Designing a minibinder against glucose-6-phosphate isomerase

The target is glucose-6-phosphate isomerase from Bacillota, possibly a single domain of it.

Target sequence: MNEKIEAGFFTVFNRQENILENYDHYEERKLSDMHRYFAAEDIRQQMALANNEVIYRVYKKTAPLIAGELEQAVTVINPGQVNGEFFMTKGHYHINEKCSEVFFTLKGEGLLLLQKGQETKWLEMKPDVITYIPAGWGHRTINTSLSEPFVFIAFWPANAGHNYQKSLDEPFGRRVFFYNGSYIVSKVL

Starting minibinder: SSELTDEEAEKEVAEVLKDMREALKNASEKQKKHVHIRFSAILLHIASDDPELMEEVIEALEELKQ

Predicted structure:
């Protein structure tokens, strides 16, 4: 049975270390964890075998998985690319399609890629920008720098759930590549 | 974020296609797949707002797969 939170608490974003102090759950995704997410799967495998880099880290403060409770996490996406495609999160849909999400960008620059059905949209994320993810939209975050980490904090309903498999079964209709010193958002053939 | 004129987009497509042909010329079969992935993304982006140029890009990409 889930224990509801009965008292206030705080977390602290540590700007020097890019972590959420008082986190209780840690995840990381390495190149080896990203099977079929990047367009050039063979290059991803080669890179993973040569140096299995961390693509991104997540520092999460958990909550009971019941209505009314909120979760929060700091995500740090490292700079890098796979055959020109920027490092990115796996992307997911909420299992509970009534749940939205909010991101606050802390450092670096990136993109939020949003998809619902056949419609794909994107928003730029820069420090101090607060980004709204509407309920029912799948989302993926991309670090559009090859030199600096991209850092944001997310807040979402604890009962939202994460459907990563749907982002593989219904791939995002756009991918984000490096070109001419900037990013491009291209259709998937 | 800058916008290209139709003429500038046509020129850039031609330059990128030239680079793509050069990359394919020396590529192994595995490398050719990667070249197609990367260059297709670039070309489709450049041509995204120009239906006539898009048709040209699609035809060129089909030809280069042979």
């Amino acid at each position: 049975m889930n224990e509801k939170i009965e008292a206030g608490f705080f977390t602290v974003f540590n700007r020097q270390e890019n972590i959420l102090e008082n986190y209780d759950h840690y995840e990381e995704r390495k190149l080896s964890d990203m099977h079929r997410y990047f367009a050039a799967e063979d290059i991803r495998q080669q890179m993973a075998l040569a140096n299995n880099e961390v693509i991104y880290r997540v520092y999460k403060k958990t909550a009971p998985l019941i209505a009314g409770e909120l979760e929060q996490a700091v995500t740090v996406i490292n700079p890098g690319q796979v055959n020109g495609e920027f490092f990115m999160t796996k992307g997911h849909y909420h299992i509970n399609e009534k749940c939205s999400e909010v991101f606050f960008t802390l450092k670096g620059e990136g993109l939020l890629l949003l998809q619902k059905g056949q419609e794909t949209k994107w928003l730029e994320m820069k420090p101090d920008v607060i980004t709204y993810i509407p309920a029912g939209w799948g989302h993926r975050t991309i670090n559009t720098s090859l030199s600096e980490p991209f850092v944001f904090i997310a807040f979402w309903p604890a009962n939202a759930g994460h459907n990563y498999q749907k982002s593989l079964d219904e791939p995002f209709g756009r991918r984000v590549f490096f070109y001419n010193g900037s990013y491009i958002v291209s259709k998937v053939l | 974020s800058s916008e290209l004129t139709d003429e500038e987009a046509e020129k850039e497509v031609a330059e990128v296609l030239k680079d793509m042909r050069e990359a394919l010329k020396n590529a192994s079969e595995k490398q050719k797949k990667h070249v197609h992935i990367r260059f297709s993304a670039i070309l489709l982006h450049i041509a995204s707002d120009d239906p006539e140029l898009m048709e040209e890009v699609i035809e060129a990409l089909e030809e280069l797969k042979q």

All structures and binding outcomes here are computed predictions, not laboratory measurements.

The first variant makes the swap H34Y in the binder's second helix, where the histidine rests against the target's D42 and I43 and has a backbone hydrogen bond with its N83. With tyrosine, the binder ends up binding worse in the prediction and can no longer be placed reliably on the target. The larger ring may not fit where the histidine sits. The starting design remains the running best.

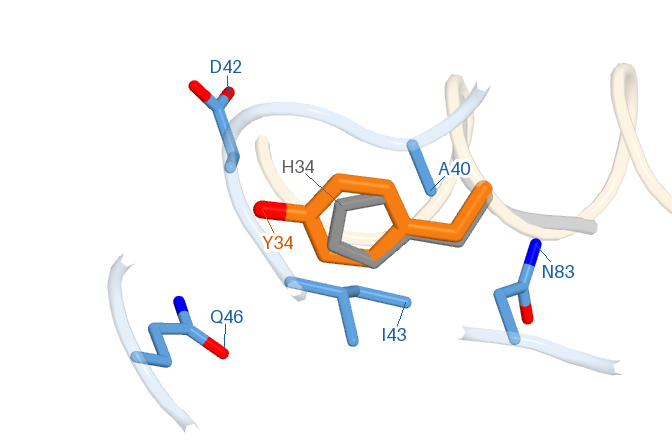
H34Y, with the old side chain in gray, the new one in orange, and target residues including D42, I43 and N83 in blue. These views use one predicted model apiece and draw its polar contacts as dashes; only those that persist from model to model count as bonds in the text.

One position earlier, K33R replaces a lysine that has no steady contact with the target. Edited this way, the binder is expected to bind about as strongly as before. The arginine forms a salt bridge with the target's D42, but an exposed charge pair may gain little over the same groups surrounded by water. K33 stays.

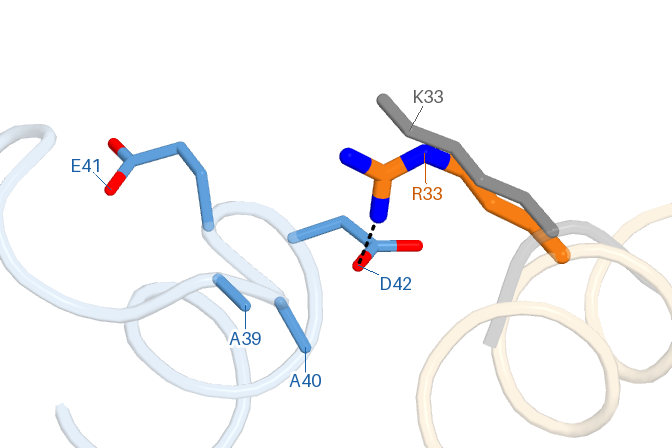
K33R beside the target's A39, A40, E41 and D42.

The binder's R38 lies against the target's G84 and hydrogen bonds to the backbone of its F178. R38I, when placed in the running best, shifts predicted binding unfavorably. No dependable model of the complex emerges. Isoleucine is short and has no polar tip, so it probably cannot reach as far and offers nothing to the target's backbone. The swap is dropped.

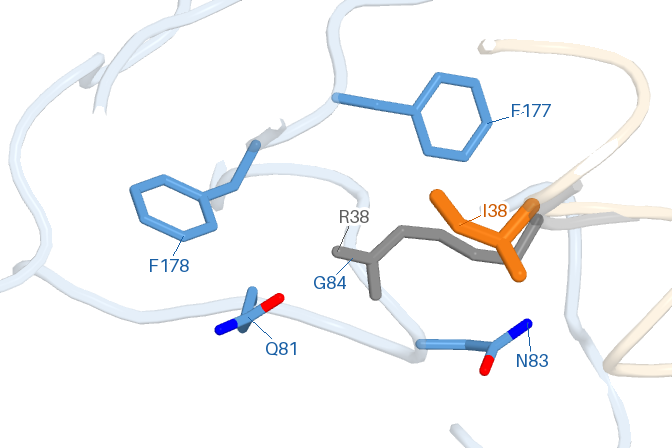
R38I with the target's N83, G84, F177 and F178.

Farther along the helix, the binder's S48 makes no lasting contact with the target. As for S48E, the binder ends up with better predicted binding. The glutamate forms a salt bridge with the target's R174, most likely supplying the reach and negative charge that serine lacks. This variant becomes the running best.

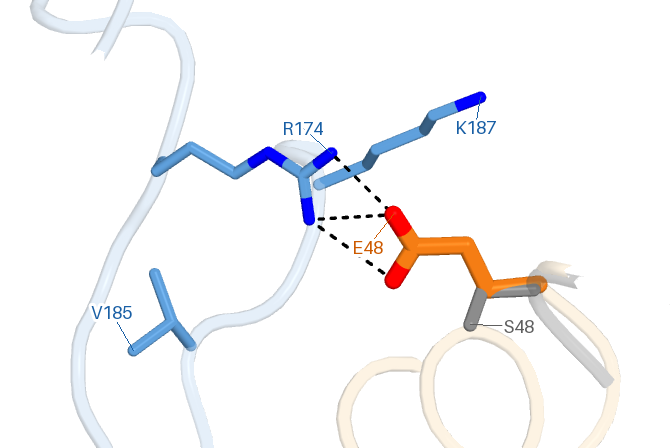
S48E near the target's R174, V185 and K187.

I42Q puts a polar amide in place of a binder isoleucine that leans on the target's Y179. With this swap, the binder is predicted to bind less strongly. Glutamine still meets Y179, the binder's I46 joins it there, and the binder's E12 gains a hydrogen bond to the target's N180. However, the binder's R38 loses its hold on both G84 and the F178 backbone. A nonpolar side chain may seat the helix better against the tyrosine ring, and I42 is kept.

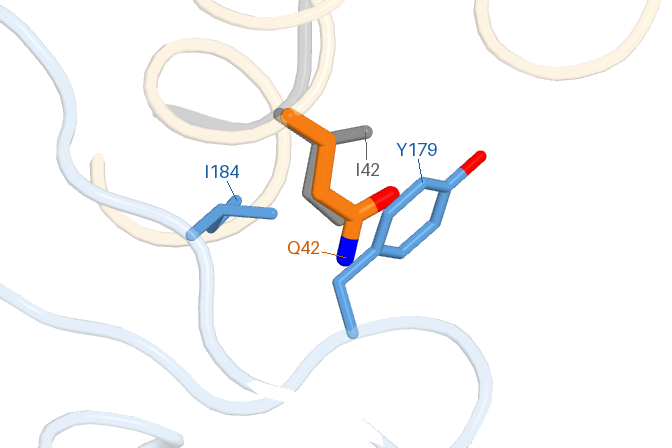
I42Q next to the target's Y179 and I184.

The binder's A41 sits against the target's F177 and shares a backbone hydrogen bond with its S186. Introducing A41V leaves predicted binding about where it was. Valine preserves these interactions and also presses against S186. There appears to be room for a slightly larger side chain but little reward for filling it, so alanine stays.

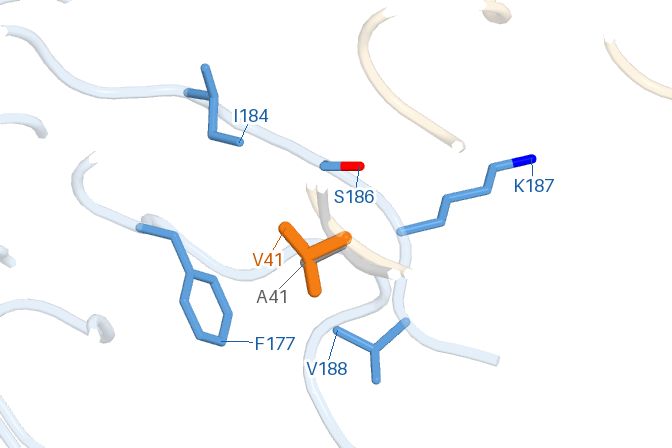
A41V among the target's F177, I184, S186 and K187.

L44I exchanges a binder leucine, in contact with the target's L189, for its isomer. The binder ends up binding better in the model. Isoleucine touches the same L189, so the contacts do not explain the gain, although branching nearer the backbone could give a closer fit. I44 joins E48 in the running best.

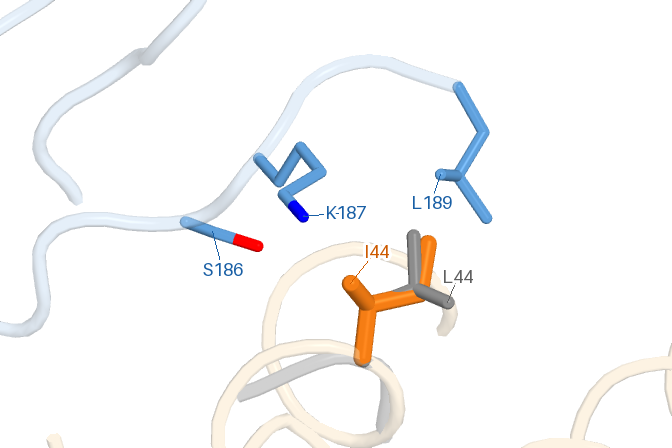
L44I with the target's S186, K187 and L189.

The next variant combines I37V and A41S. The binder's I37 covers the target's A39 and A40, while A41 lies at F177 and S186. Edited at both places, the binder is expected to bind far less strongly, and its position on the target becomes uncertain. Valine shortens a nonpolar contact, and serine brings a hydroxyl up to an aromatic ring. Either could be costly, but their effects cannot be separated, and neither is kept.

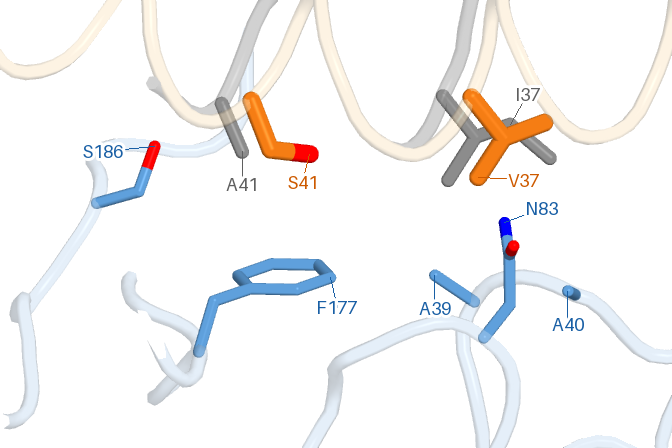
I37V and A41S with the target's A39, A40, F177 and S186.

E48D shortens the binder's acid that pairs with the target's R174. In the running best, it leaves modelled binding essentially unchanged. Aspartate forms salt bridges with both R174 and K187, while the binder's I44 now touches K187 and its I58, on the third helix, touches L189. The basic patch seems to accept either length of acid. E48 is retained.

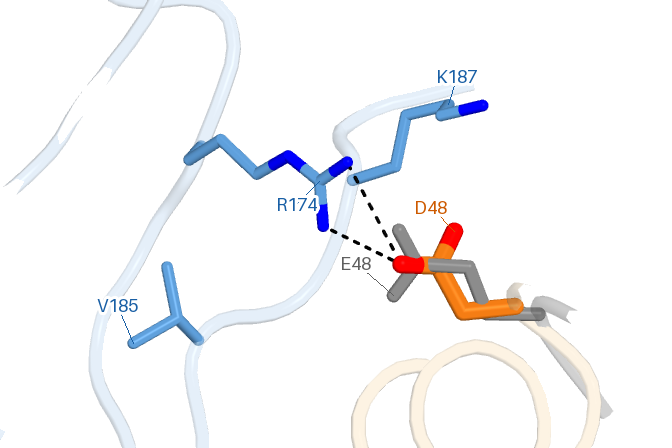
E48D facing the target's R174, V185 and K187.

The binder's H45 touches only I184 of the target. As for H45W, the prediction is that the binder ends up binding better. Tryptophan spreads across the target's W122, I184, V185 and S186, and the binder's E48 now also lies along K187. The broad indole probably buries surface that the smaller imidazole leaves uncovered. W45 is carried forward.

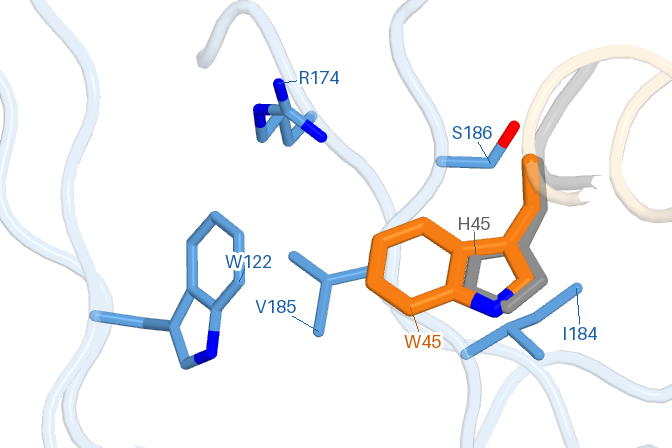
H45W with the target's W122, I184, V185 and S186.

I44F and E48Q are then made together, replacing the isoleucine at the target's L189 and the glutamate at its R174 and K187. So edited, the binder is predicted to bind far less strongly. Phenylalanine still meets L189, whereas glutamine has only a hydrogen bond to R174 and loses touch with K187. The missing charge, the bulkier ring or both could be responsible. The running best is unchanged.

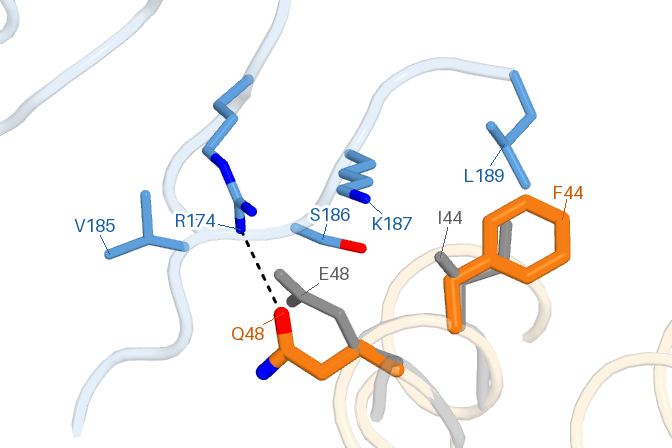
I44F and E48Q with the target's R174, K187 and L189.

The binder's I46 only grazes the target's Y179. Placing I46M in the running best moves predicted binding in the unfavorable direction. Methionine settles against Y179, as does the binder's W45, but the tryptophan gives up the target's W122 and V185, and the binder's E12 loses its hydrogen bond to Y179. The new contacts seem to come at the expense of more useful ones, so I46 stays.

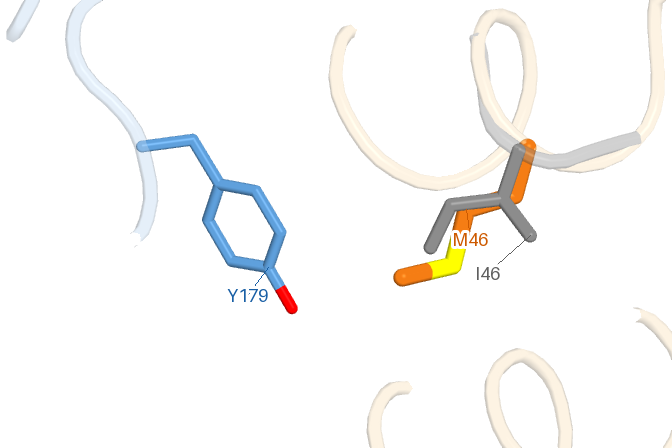
I46M beside the target's Y179.

Q31E adds a negative charge at a binder position with no regular partner on the target. The binder ends up binding about as well as before in the prediction. Glutamate finds no steady partner either, which suggests that the position faces solvent. Q31 remains.

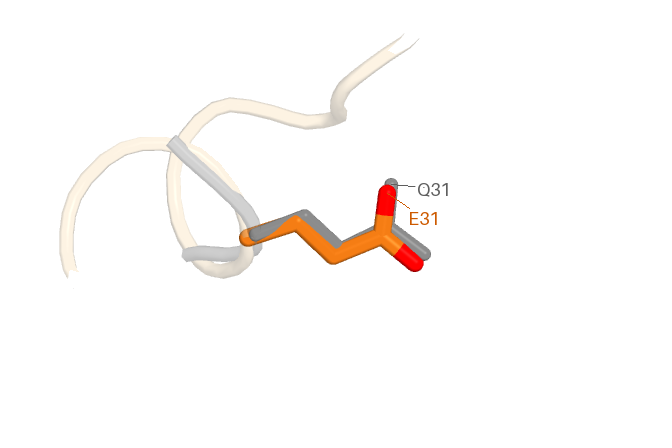
Q31E, with no target residue close enough to be drawn.

Another variant pairs A41L, at the target's F177 and S186, with E48P, at its R174 and K187. If the binder carries both, it is expected to bind far less strongly. The model finds no convincing way to dock it. Leucine may be too large for a site that accepts alanine and valine, while proline removes the charge and can disrupt a helix. The loss cannot be assigned to either alone, and both are discarded.

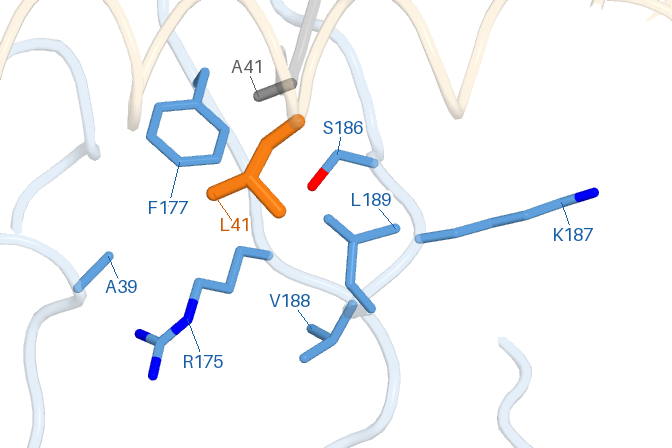
A41L among the target's A39, F177, S186 and L189.

W45I replaces the binder tryptophan that spans the target's W122 and I184 through S186. This swap shifts predicted binding very unfavorably, and the complex is no longer modelled with confidence. Isoleucine is hydrophobic too, so nonpolar character alone appears insufficient. Taken with the histidine result, this points to a need for a large, flat ring. W45 stays.

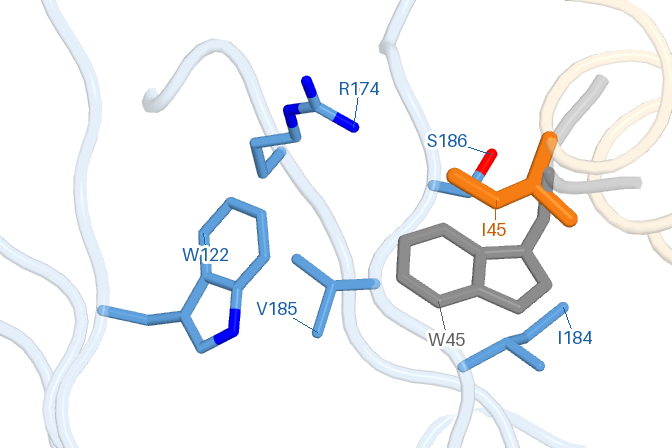
W45I with the target's W122, I184, V185 and S186.

E48Q is now made alone, changing the binder's partner for R174 and K187 from an acid to an amide. The binder ends up with worse predicted binding. A hydrogen bond replaces the salt bridge to the target's R174, and it is the binder's I44 that now touches K187. Since glutamine is nearly the same shape as glutamate, the charge is probably what matters. The loss is smaller than with I44F included, suggesting that phenylalanine adds a cost of its own. E48 is kept.

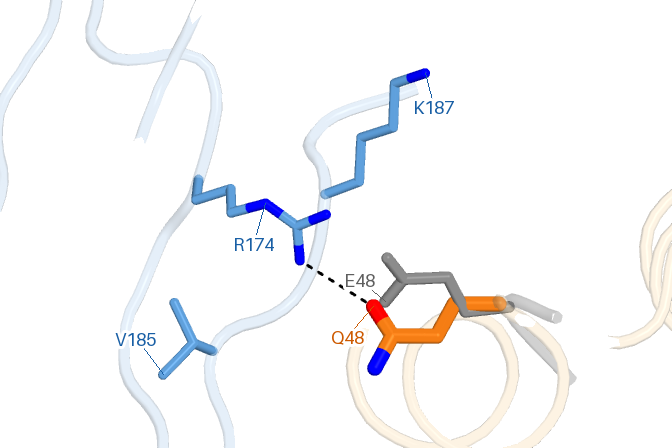
E48Q near the target's R174, V185 and K187.

R38Y and A60E come together. In the running best, the binder's R38 lies against the target's G84, and A60, on the third helix, has no steady contact. With both swaps, the binder is predicted to bind more strongly. Tyrosine rests on G84 and F177 and hydrogen bonds to the F178 backbone, while the binder's I37 loses contact with F177 and E60 engages nothing consistently. A long side chain with a polar tip, which isoleucine lacks, plausibly suits position 38, but the gain can be credited only to the pair. Both enter the running best.

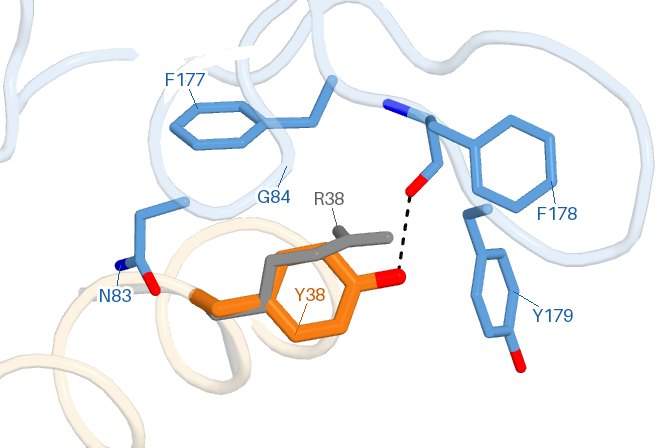
R38Y with the target's G84, F177 and F178.

E48L puts a nonpolar side chain in place of the binder glutamate at the target's R174 and K187. Predicted binding shifts sharply for the worse. Leucine merely brushes R174, although the binder's Y38 picks up a contact with the target's N83. Unable to offer either the acids' salt bridge or glutamine's hydrogen bond, leucine is probably a poor neighbor for these basic residues. It is not kept.

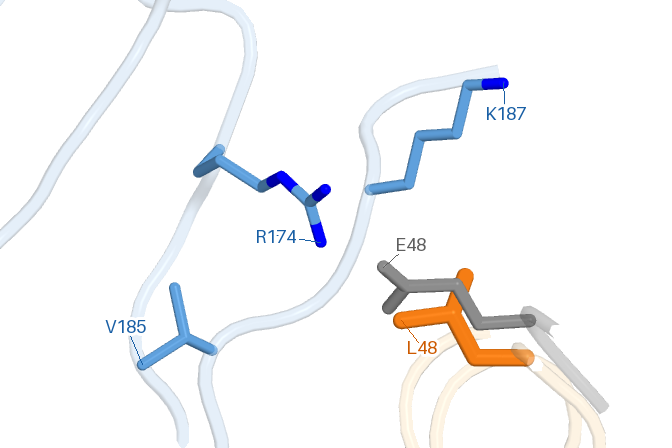
E48L facing the target's R174, V185 and K187.

The best design overall carries R38Y, L44I, H45W, S48E and A60E. It is predicted to bind far better than the starting design, with a confidently modelled interface.

Final sequence: SSELTDEEAEKEVAEVLKDMREALKNASEKQKKHVHIYFSAILIWIAEDDPELMEEVIEELEELKQ

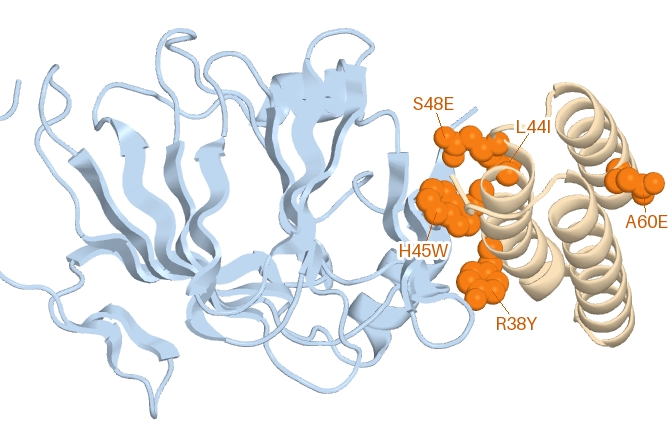
The final complex, with the target in pale blue, the binder in pale orange and the side chains that differ from the start as orange spheres.

The predictions favor a binder that presents one helical face to this target, supported by E12 of the first helix at the target's Y179 and I58 of the third at its L189. At one end of that face, they favor histidine over tyrosine at binder position 34, against the target's D42, I43 and N83. Position 38 seems to need length and a hydrogen-bonding tip for the F178 backbone, as tyrosine or arginine provides. The middle is nonpolar, with isoleucine at 37 over the target's A39 and A40, alanine or valine at 41 against F177, and isoleucines at 42 and 44 against Y179 and L189. At the other end, the predictions favor tryptophan at 45, across the target's W122 and I184 through S186, and an acid at 48 for R174 and K187.

They disfavor isoleucine at binder positions 38 and 45, glutamine at 42, methionine at 46, and an uncharged residue at 48. I37V with A41S and A41L with E48P fare badly as pairs, and phenylalanine at 44 looks costly. An added contact, such as the salt bridge from position 33, does not by itself improve predicted binding, and it can accompany a loss when established contacts are displaced.